Q: A valine on one strand of the target, a cyclase from Marinococcus, touches all three binding loops of the starting nanobody. What are the sequences?

Target: MFKGVFEAQTVVPASREEVWNYFGDPVQLEEMTEFPEVEVESSGKTEAGAEIRLYLYFGIWKTVWDSVITYVDAPNAFQDEGKKLPFPFISWKHTHTFQELGPLTGVHDYIEFESVVPAWMVKCFLNGMFKNRKAFVVKQFSTENKRSSAF

Starting nanobody: QVQLVESGGGLVQAGGSLRLSCAASERTFNFDAMGWFRQAPGKEREFVAAIYLEVDVIDYADSVKGRFTISRDNNKNTISLQMNSLKPEDTAVYYCAAIDSEPRGGIPWFIIHWGQGTQVTVSS

Predicted starting complex, target first:
């Protein structure tokens, strides 16, 4: 068994409220994840006890990732934990934190995991995924940012 | 020393141009973003333009889009703001900002570094 921690930091050109509403909607994972392809099944509410099912597609292979929201402190933070996880994960706890940076928002992802493969292998994969996610999210808000000063 | 040093502010007539520069005394590759904010008297500090360095994305406030251009100079520690077609409404103190993030195991994760500000005054 291998334990690890992965962190990612993203500066988003939008208010904390806008960013919170975006990340609080699990369906957004479908767009920000290029590989594996993600399909989200959710009740549409981010609240403690809410369950989220993801279908992950690796070409012709399909697997399931079930999570439960374990903590919500809107608009500051929320946390999800793995309930049913695919190989190589044994456990997964993901803390999402949102910090106001004037008109911008700092998003911090803090992931604690256990896996059957070495932690450095998992971190390499997550690093690639989150780098792509970061670029997508920044671009998403850049083109749709209403610029609070103009209003 | 770890400082943001701004230059290029001043007095200009409406319709004129001005170029602001901001040099970071440290390596800018450690920053998540660099950009410009402004604050007019009696108003809150507002976003003007930013470069998101890791992803190389540029963003502008609607009020300056098409008139202002942010760029990263070949001297990797420097960003610039070219301000064209200036209006009296652009009168403000312009602040350079740089944002870094360090894993510290606690909150907050992000730190904004501010320059001292440079005054831009656009006369009618």
């Amino acid at each position: 068994m291998f334990k690890g921690v992965f962190e990612a930091q993203t500066v988003v050109p939008a208010s904390r409220e806008e960013v919170w509403n975006y990340f609080g909607d699990p369906v957004q994972l479908e767009e920000m994840t290029e590989f594996p392809e993600v399909e989200v099944e959710s009740s549409g509410k981010t609240e403690a006890g809410a369950e989220i099912r993801l279908y992950l597609y690796f070409g012709i292979w399909k697997t399931v990732w079930d999570s439960v929201i374990t903590y919500v402190d809107a608009p500051n933070a929320f946390q999800d934990e793995g309930k049913k996880l695919p190989f190589p994960f044994i456990s997964w706890k993901h803390t999402h934190t949102f910090q106001e940076l004037g008109p911008l928002t700092g998003v911090h992802d803090y992931i604690e995991f256990e896996s059957v493969v070495p932690a450095w292998m998992v971190k390499c994969f997550l690093n690639g995924m989150f780098k792509n996610r970061k670029a997508f999210v920044v671009k998403q808000f850049s083109t749709e940012n209403k610029r609070s000063s103009a209003f | 020393q770890v400082q943001l040093v701004e230059s290029g502010g001043g007095l200009v007539q409406a319709g004129g141009s001005l170029r602001l520069s901001c040099a970071a005394s440290e390596r800018t590759f450690n920053f998540d973003a660099m950009g410009w904010f402004r604050q007019a008297p009696g108003k809150e500090r507002e976003f003007v333009a930013a470069i998101y360095l890791e992803v190389d994305v540029i963003d502008y406030a609607d009020s300056v889009k098409g008139r202002f251009t942010i760029s990263r100079d070949n001297n990797k520690n420097t960003i610039s703001l070219q301000m064209n077609s200036l209006k009296p409404e652009d009168t403000a103190v312009y602040y350079c900002a740089a944002i870094d993030s360090e894993p510290r195991g606690g909150i907050p994760w992000f730190i904004i570094h501010w320059g001292q500000g440079t005054q831009v005054t656009v006369s009618s």

A: That valine is Val11, in a sheet flanked by a helix. Numbering runs sequentially along each chain, not by an antibody scheme. Mutated residues are the binder's, and the residues they contact are the target's. All structures and binding changes here are computed, not measured.

Q: What comes of aspartate 32 to asparagine with tryptophan 109 to isoleucine?

A: Asp32 in CDR1 rests on Val11, while Trp109 in CDR3 lies against His108 and hydrogen-bonds through its backbone to Gln99. Predicted affinity rises, making this the running best. Asn32 stays on Val11, and Ile109 only grazes Gln99. Removing a charge beside a hydrophobic residue may help, though this variant cannot separate the mutations.

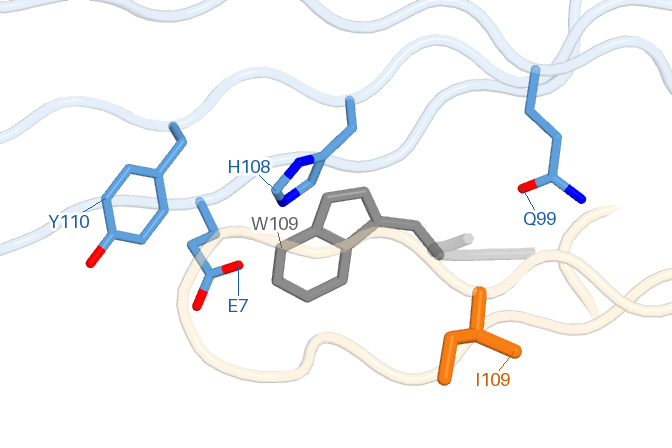
Tryptophan 109 to isoleucine near target Gln99 and His108, with the old side chain gray, the new orange and target residues blue. Only one of the repeated predictions is pictured each time, with dashes for its possible hydrogen bonds; the text counts only contacts that most of the models share.

Q: And proline 108 to phenylalanine?

A: Pro108 in CDR3 just brushes Gln99. The result is a predicted loss. No reliable pose emerges, so contacts cannot explain it.

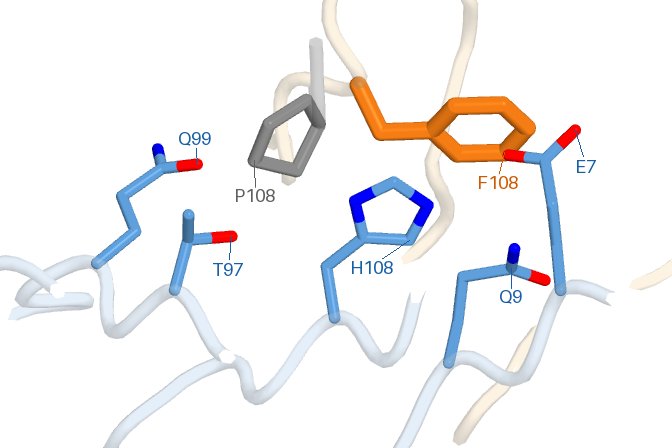
Proline 108 to phenylalanine, with target Gln9, Gln99 and His108.

Q: What about valine 55 to alanine with isoleucine 109 to threonine?

A: Val55 in CDR2 meets the helix at Lys134, Ala135 and Val138; Ile109 grazes Gln99. The pair brings a large predicted gain and is carried forward. Ala55 keeps Val138, and Thr109 still hardly reaches Gln99. A smaller residue may fit the helix better, or threonine may suit an exposed spot, but the contacts show no clear cause.

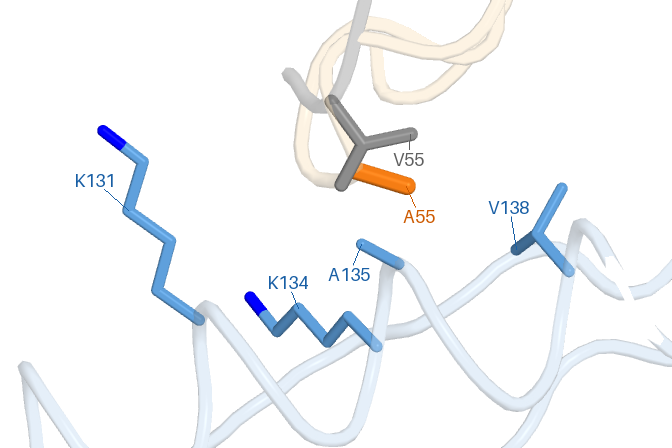
Valine 55 to alanine, with target Lys134, Ala135 and Val138.

Q: Valine 57 to glutamate, together with serine 101 to leucine?

A: Val57 in CDR2 lies on Val138 and Lys139, and Ser101 in CDR3 on Gln9. Predicted affinity falls sharply. Glu57 keeps both neighbors but forms no salt bridge with the lysine, and Leu101 touches Gln9 and His108. A charge against Val138 or bulk beside Gln9 could be the cost.

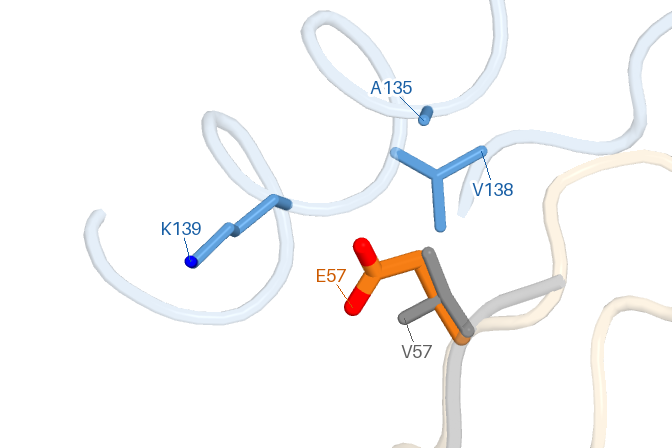
Valine 57 to glutamate, with target Ala135, Val138 and Lys139.

Q: How does proline 103 to arginine fare?

A: Pro103 in CDR3 has no lasting target contact. Predicted affinity is higher, and this becomes the running best. Arg103 forms a salt bridge with Glu7, and the binder's Asn32 and Ser101 gain hydrogen bonds to Gln9. The charge pair plausibly anchors the loop along that strand.

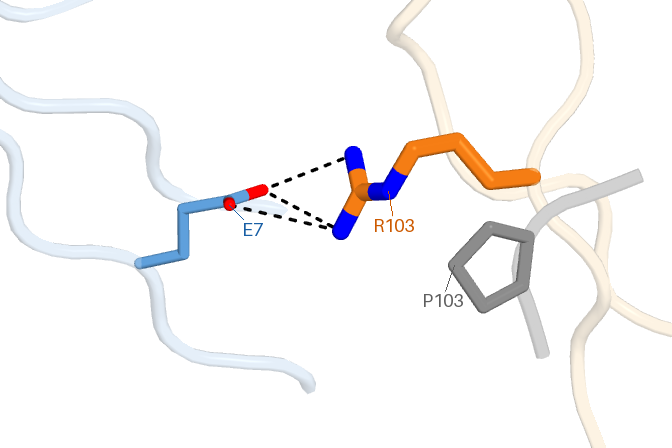
Proline 103 to arginine, with target Glu7.

Q: Asparagine 32 to aspartate with tyrosine 52 to methionine?

A: Asn32 bonds to Gln9 and touches Val11; Tyr52 in CDR2 covers Val11, Pro13 and Val138. This gives a predicted loss. Both replacements keep those partners, but the pose shifts. Flexible methionine may brace the patch less well than a ring, or the restored charge may be responsible.

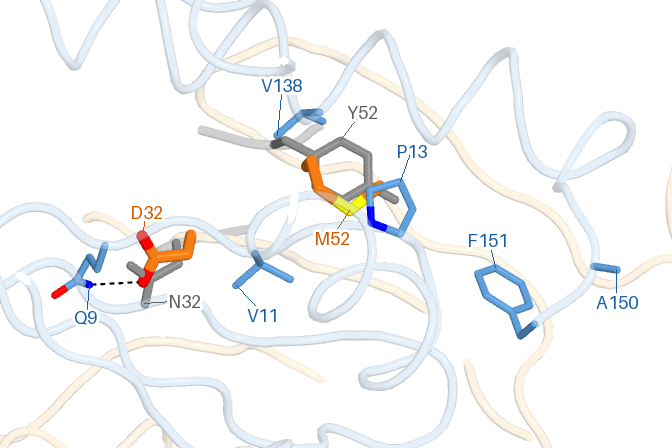
Tyrosine 52 to methionine and asparagine 32 to aspartate, with target Gln9, Val11, Pro13 and Val138.

Q: What does arginine 103 to serine do?

A: Arg103 pairs with Glu7. Without it, predicted affinity is much lower. Ser103 hydrogen-bonds to Glu7, but the binder's Asn32 and Ser101 lose their bonds to Gln9. A short, neutral side chain apparently cannot replace the salt bridge.

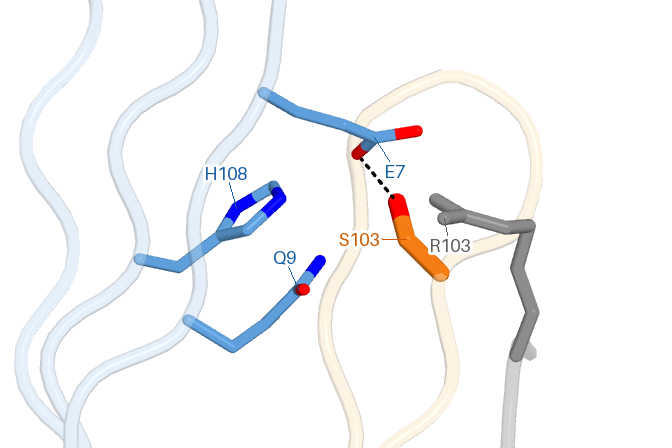
Arginine 103 to serine, with target Glu7, Gln9 and His108.

Q: And asparagine 32 to aspartate alone?

A: Asn32 contacts Gln9 and Val11. The predicted loss is large, although Asp32 keeps both contacts. Since the shapes are so similar, the likely cost is a partly buried negative charge beside Val11.

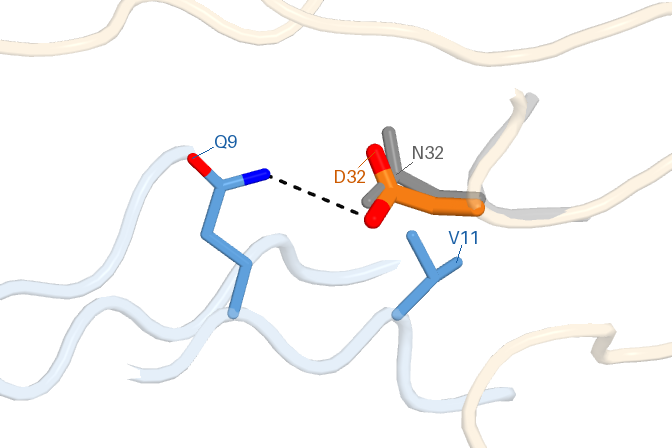
Asparagine 32 to aspartate, with target Gln9 and Val11.

Q: Suppose asparagine 32 to aspartate comes with serine 101 to proline?

A: Both original residues hydrogen-bond to Gln9. Predicted affinity falls steeply, and no dependable pose remains. Proline removes a hydroxyl and constrains the backbone, but aspartate alone already gives a large predicted loss, so proline's share is unclear.

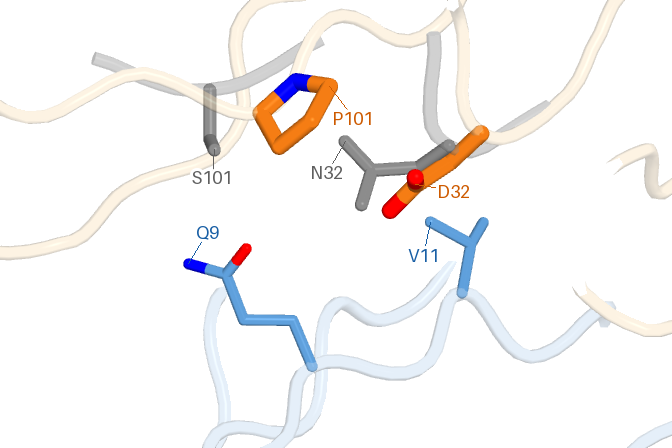
Asparagine 32 to aspartate and serine 101 to proline, with target Gln9 and Val11.

Q: Glycine 106 to asparagine with threonine 109 to asparagine?

A: In CDR3, Gly106 makes no regular contact and Thr109 skims Gln99. Predicted affinity is essentially unchanged, so the running best stands. Asn106 hydrogen-bonds to the target's Tyr110, and Asn109 to Gln99. These bonds may merely replace bonds to water.

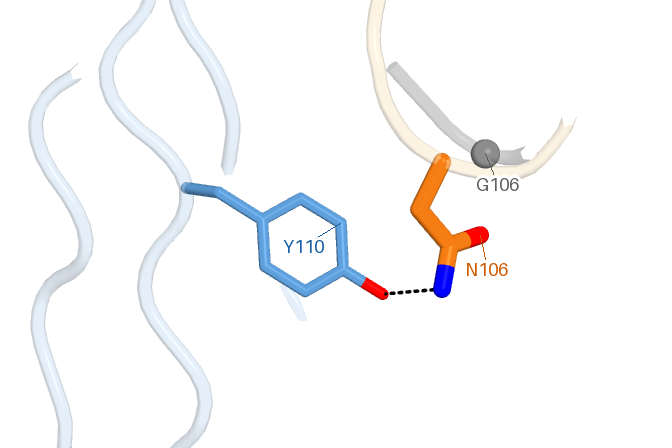
Glycine 106 to asparagine, with target Tyr110.

Q: What about valine 57 to alanine with isoleucine 107 to proline?

A: Val57 sits against Ala135, Val138 and Lys139, while Ile107 in CDR3 has no consistent partner. A large predicted loss follows. Ala57 scarcely reaches Val138, and Pro107 gains no contact. Lost packing on the helix is a likely cause, though proline could also distort CDR3.

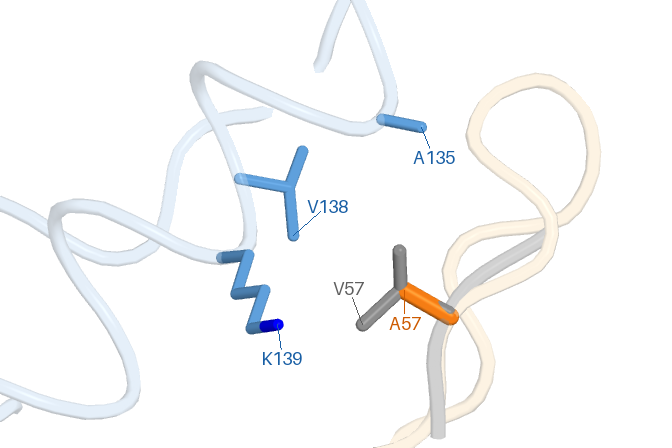
Valine 57 to alanine, with target Ala135, Val138 and Lys139.

Q: Arginine 103 to glycine?

A: Arg103 supplies the bridge to Glu7. Predicted affinity is far lower. Gly103 holds no contact, and the two hydrogen bonds to Gln9 vanish, as with serine. This supports a need for reach and positive charge.

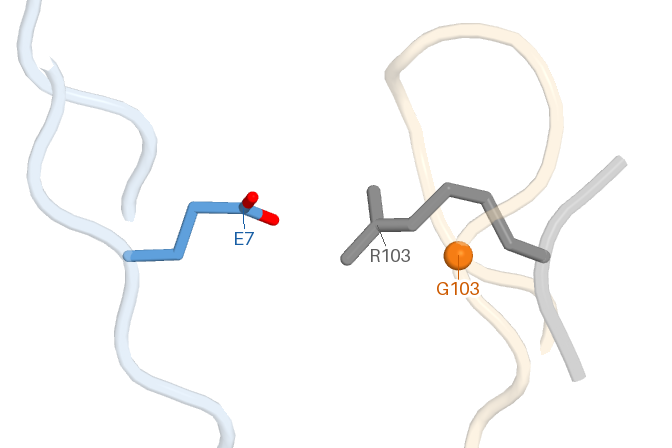
Arginine 103 to glycine, with target Glu7.

Q: Serine 101 to glycine with threonine 109 to serine?

A: Ser101 bonds to Gln9, and Thr109 brushes Gln99. Predicted affinity falls a long way. Gly101 bonds to Gln9 through its backbone and Ser109 still skims Gln99, so contacts explain little. The smaller residues may leave CDR3 too flexible.

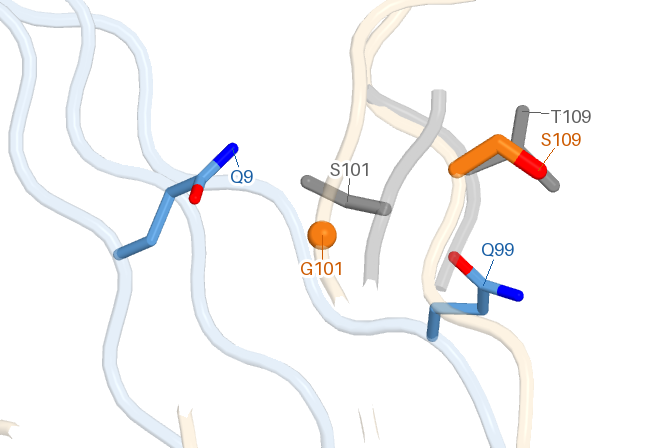
Serine 101 to glycine and threonine 109 to serine, with target Gln9 and Gln99.

Q: How about phenylalanine 110 to alanine?

A: Phe110 in CDR3 nestles among Gln9, Val11, Gln99, Leu101, Gly106 and Val107, with a backbone hydrogen bond to Gln99. The variant shows a large predicted loss and no trustworthy pose. The ring probably anchors the loop on the sheet, filling space that a methyl group cannot.

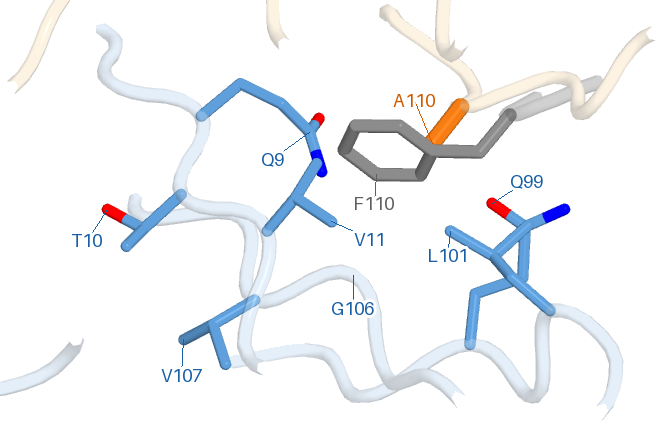
Phenylalanine 110 to alanine, with target Val11, Gln99, Leu101 and their neighbors.

Q: What of phenylalanine 31 to leucine, glutamate 54 to threonine, isoleucine 99 to valine and proline 108 to phenylalanine together?

A: Phe31 in CDR1 makes no stable contact. Glu54 in CDR2 touches Gln9, Thr10 and Lys134 and bonds to the backbone of Val11. In CDR3, Ile99 lies on Val11 and Leu101, and Pro108 now on His108. The set yields a predicted gain and becomes the running best.

Leu31 stays clear of the target, and Val99 keeps both partners. Thr54 bonds to the backbone of Gln9 and, through its own backbone, to Lys134. Phe108 rests on Gln9 and His108. Neutral hydrogen bonding and broader packing may both help, but no single mutation can be credited. Phe108 alone gives a predicted loss in the earlier background, so context may matter.

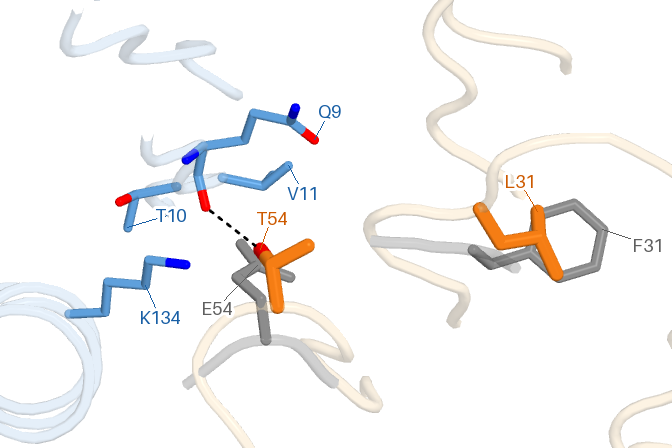
Glutamate 54 to threonine and phenylalanine 31 to leucine, with target Gln9, Thr10, Val11 and Lys134.

Q: Phenylalanine 108 to serine with isoleucine 112 to tyrosine?

A: Phe108 lies across Gln9 and His108, and Ile112 in CDR3 touches Leu101. Predicted affinity is much lower. Ser108 bonds to Gln9 and still touches His108, and Tyr112 meets Leu101 and Leu104, but the binder's Thr109 loses a hydrogen bond to Gln99. Serine may cover too little surface, or tyrosine may crowd the leucines.

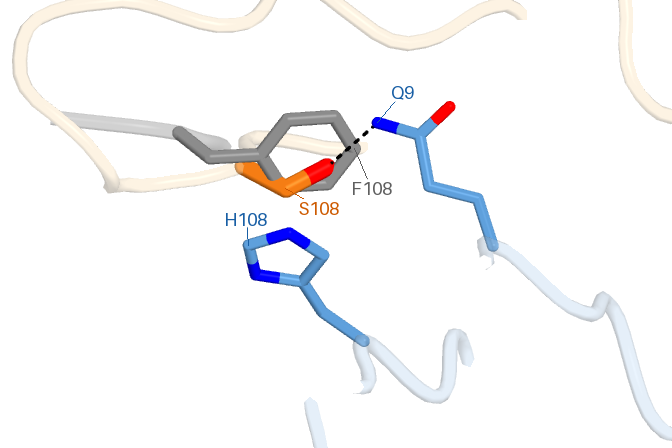
Phenylalanine 108 to serine, with target Gln9 and His108.

Q: Which design is best overall?

A: The one from the four-mutation variant, with a confidently modelled interface and much higher predicted affinity than the start. It carries Leu31, Asn32, Thr54, Ala55, Val99, Arg103, Phe108 and Thr109.

Final nanobody: QVQLVESGGGLVQAGGSLRLSCAASERTFNLNAMGWFRQAPGKEREFVAAIYLTADVIDYADSVKGRFTISRDNNKNTISLQMNSLKPEDTAVYYCAAVDSERRGGIFTFIIHWGQGTQVTVSS

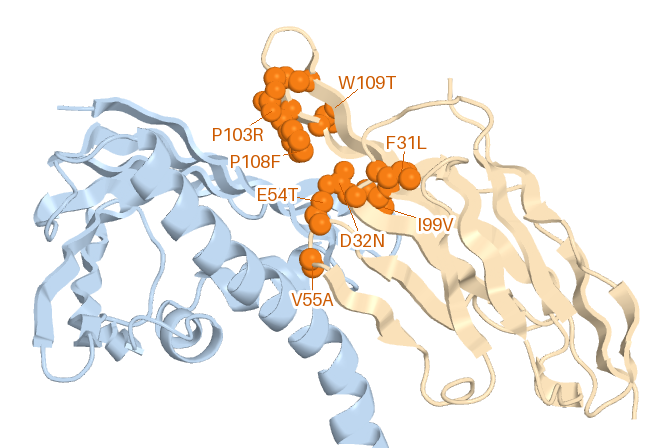
The final complex, target pale blue and binder pale orange, with side chains that differ from the start as orange spheres.

Q: What does this target want from a binder?

A: The predictions most clearly favor an aromatic anchor at binder position 110 against the sheet, a long positive side chain at 103 for target Glu7, and a neutral amide at 32 beside target Val11. With less certainty, since these positions change only alongside others, they favor Tyr52, Ala55 and Val57 around target Val138, small polar residues at 54, 101 and 109, a ring at 108 in the final setting, and aliphatic residues at 99 and 112 on target Leu101. They disfavor negative charge at 32, shrinking 103 or 110, and possibly charge or lost bulk at 57. Extra hydrogen bonds alone do not guarantee a predicted gain.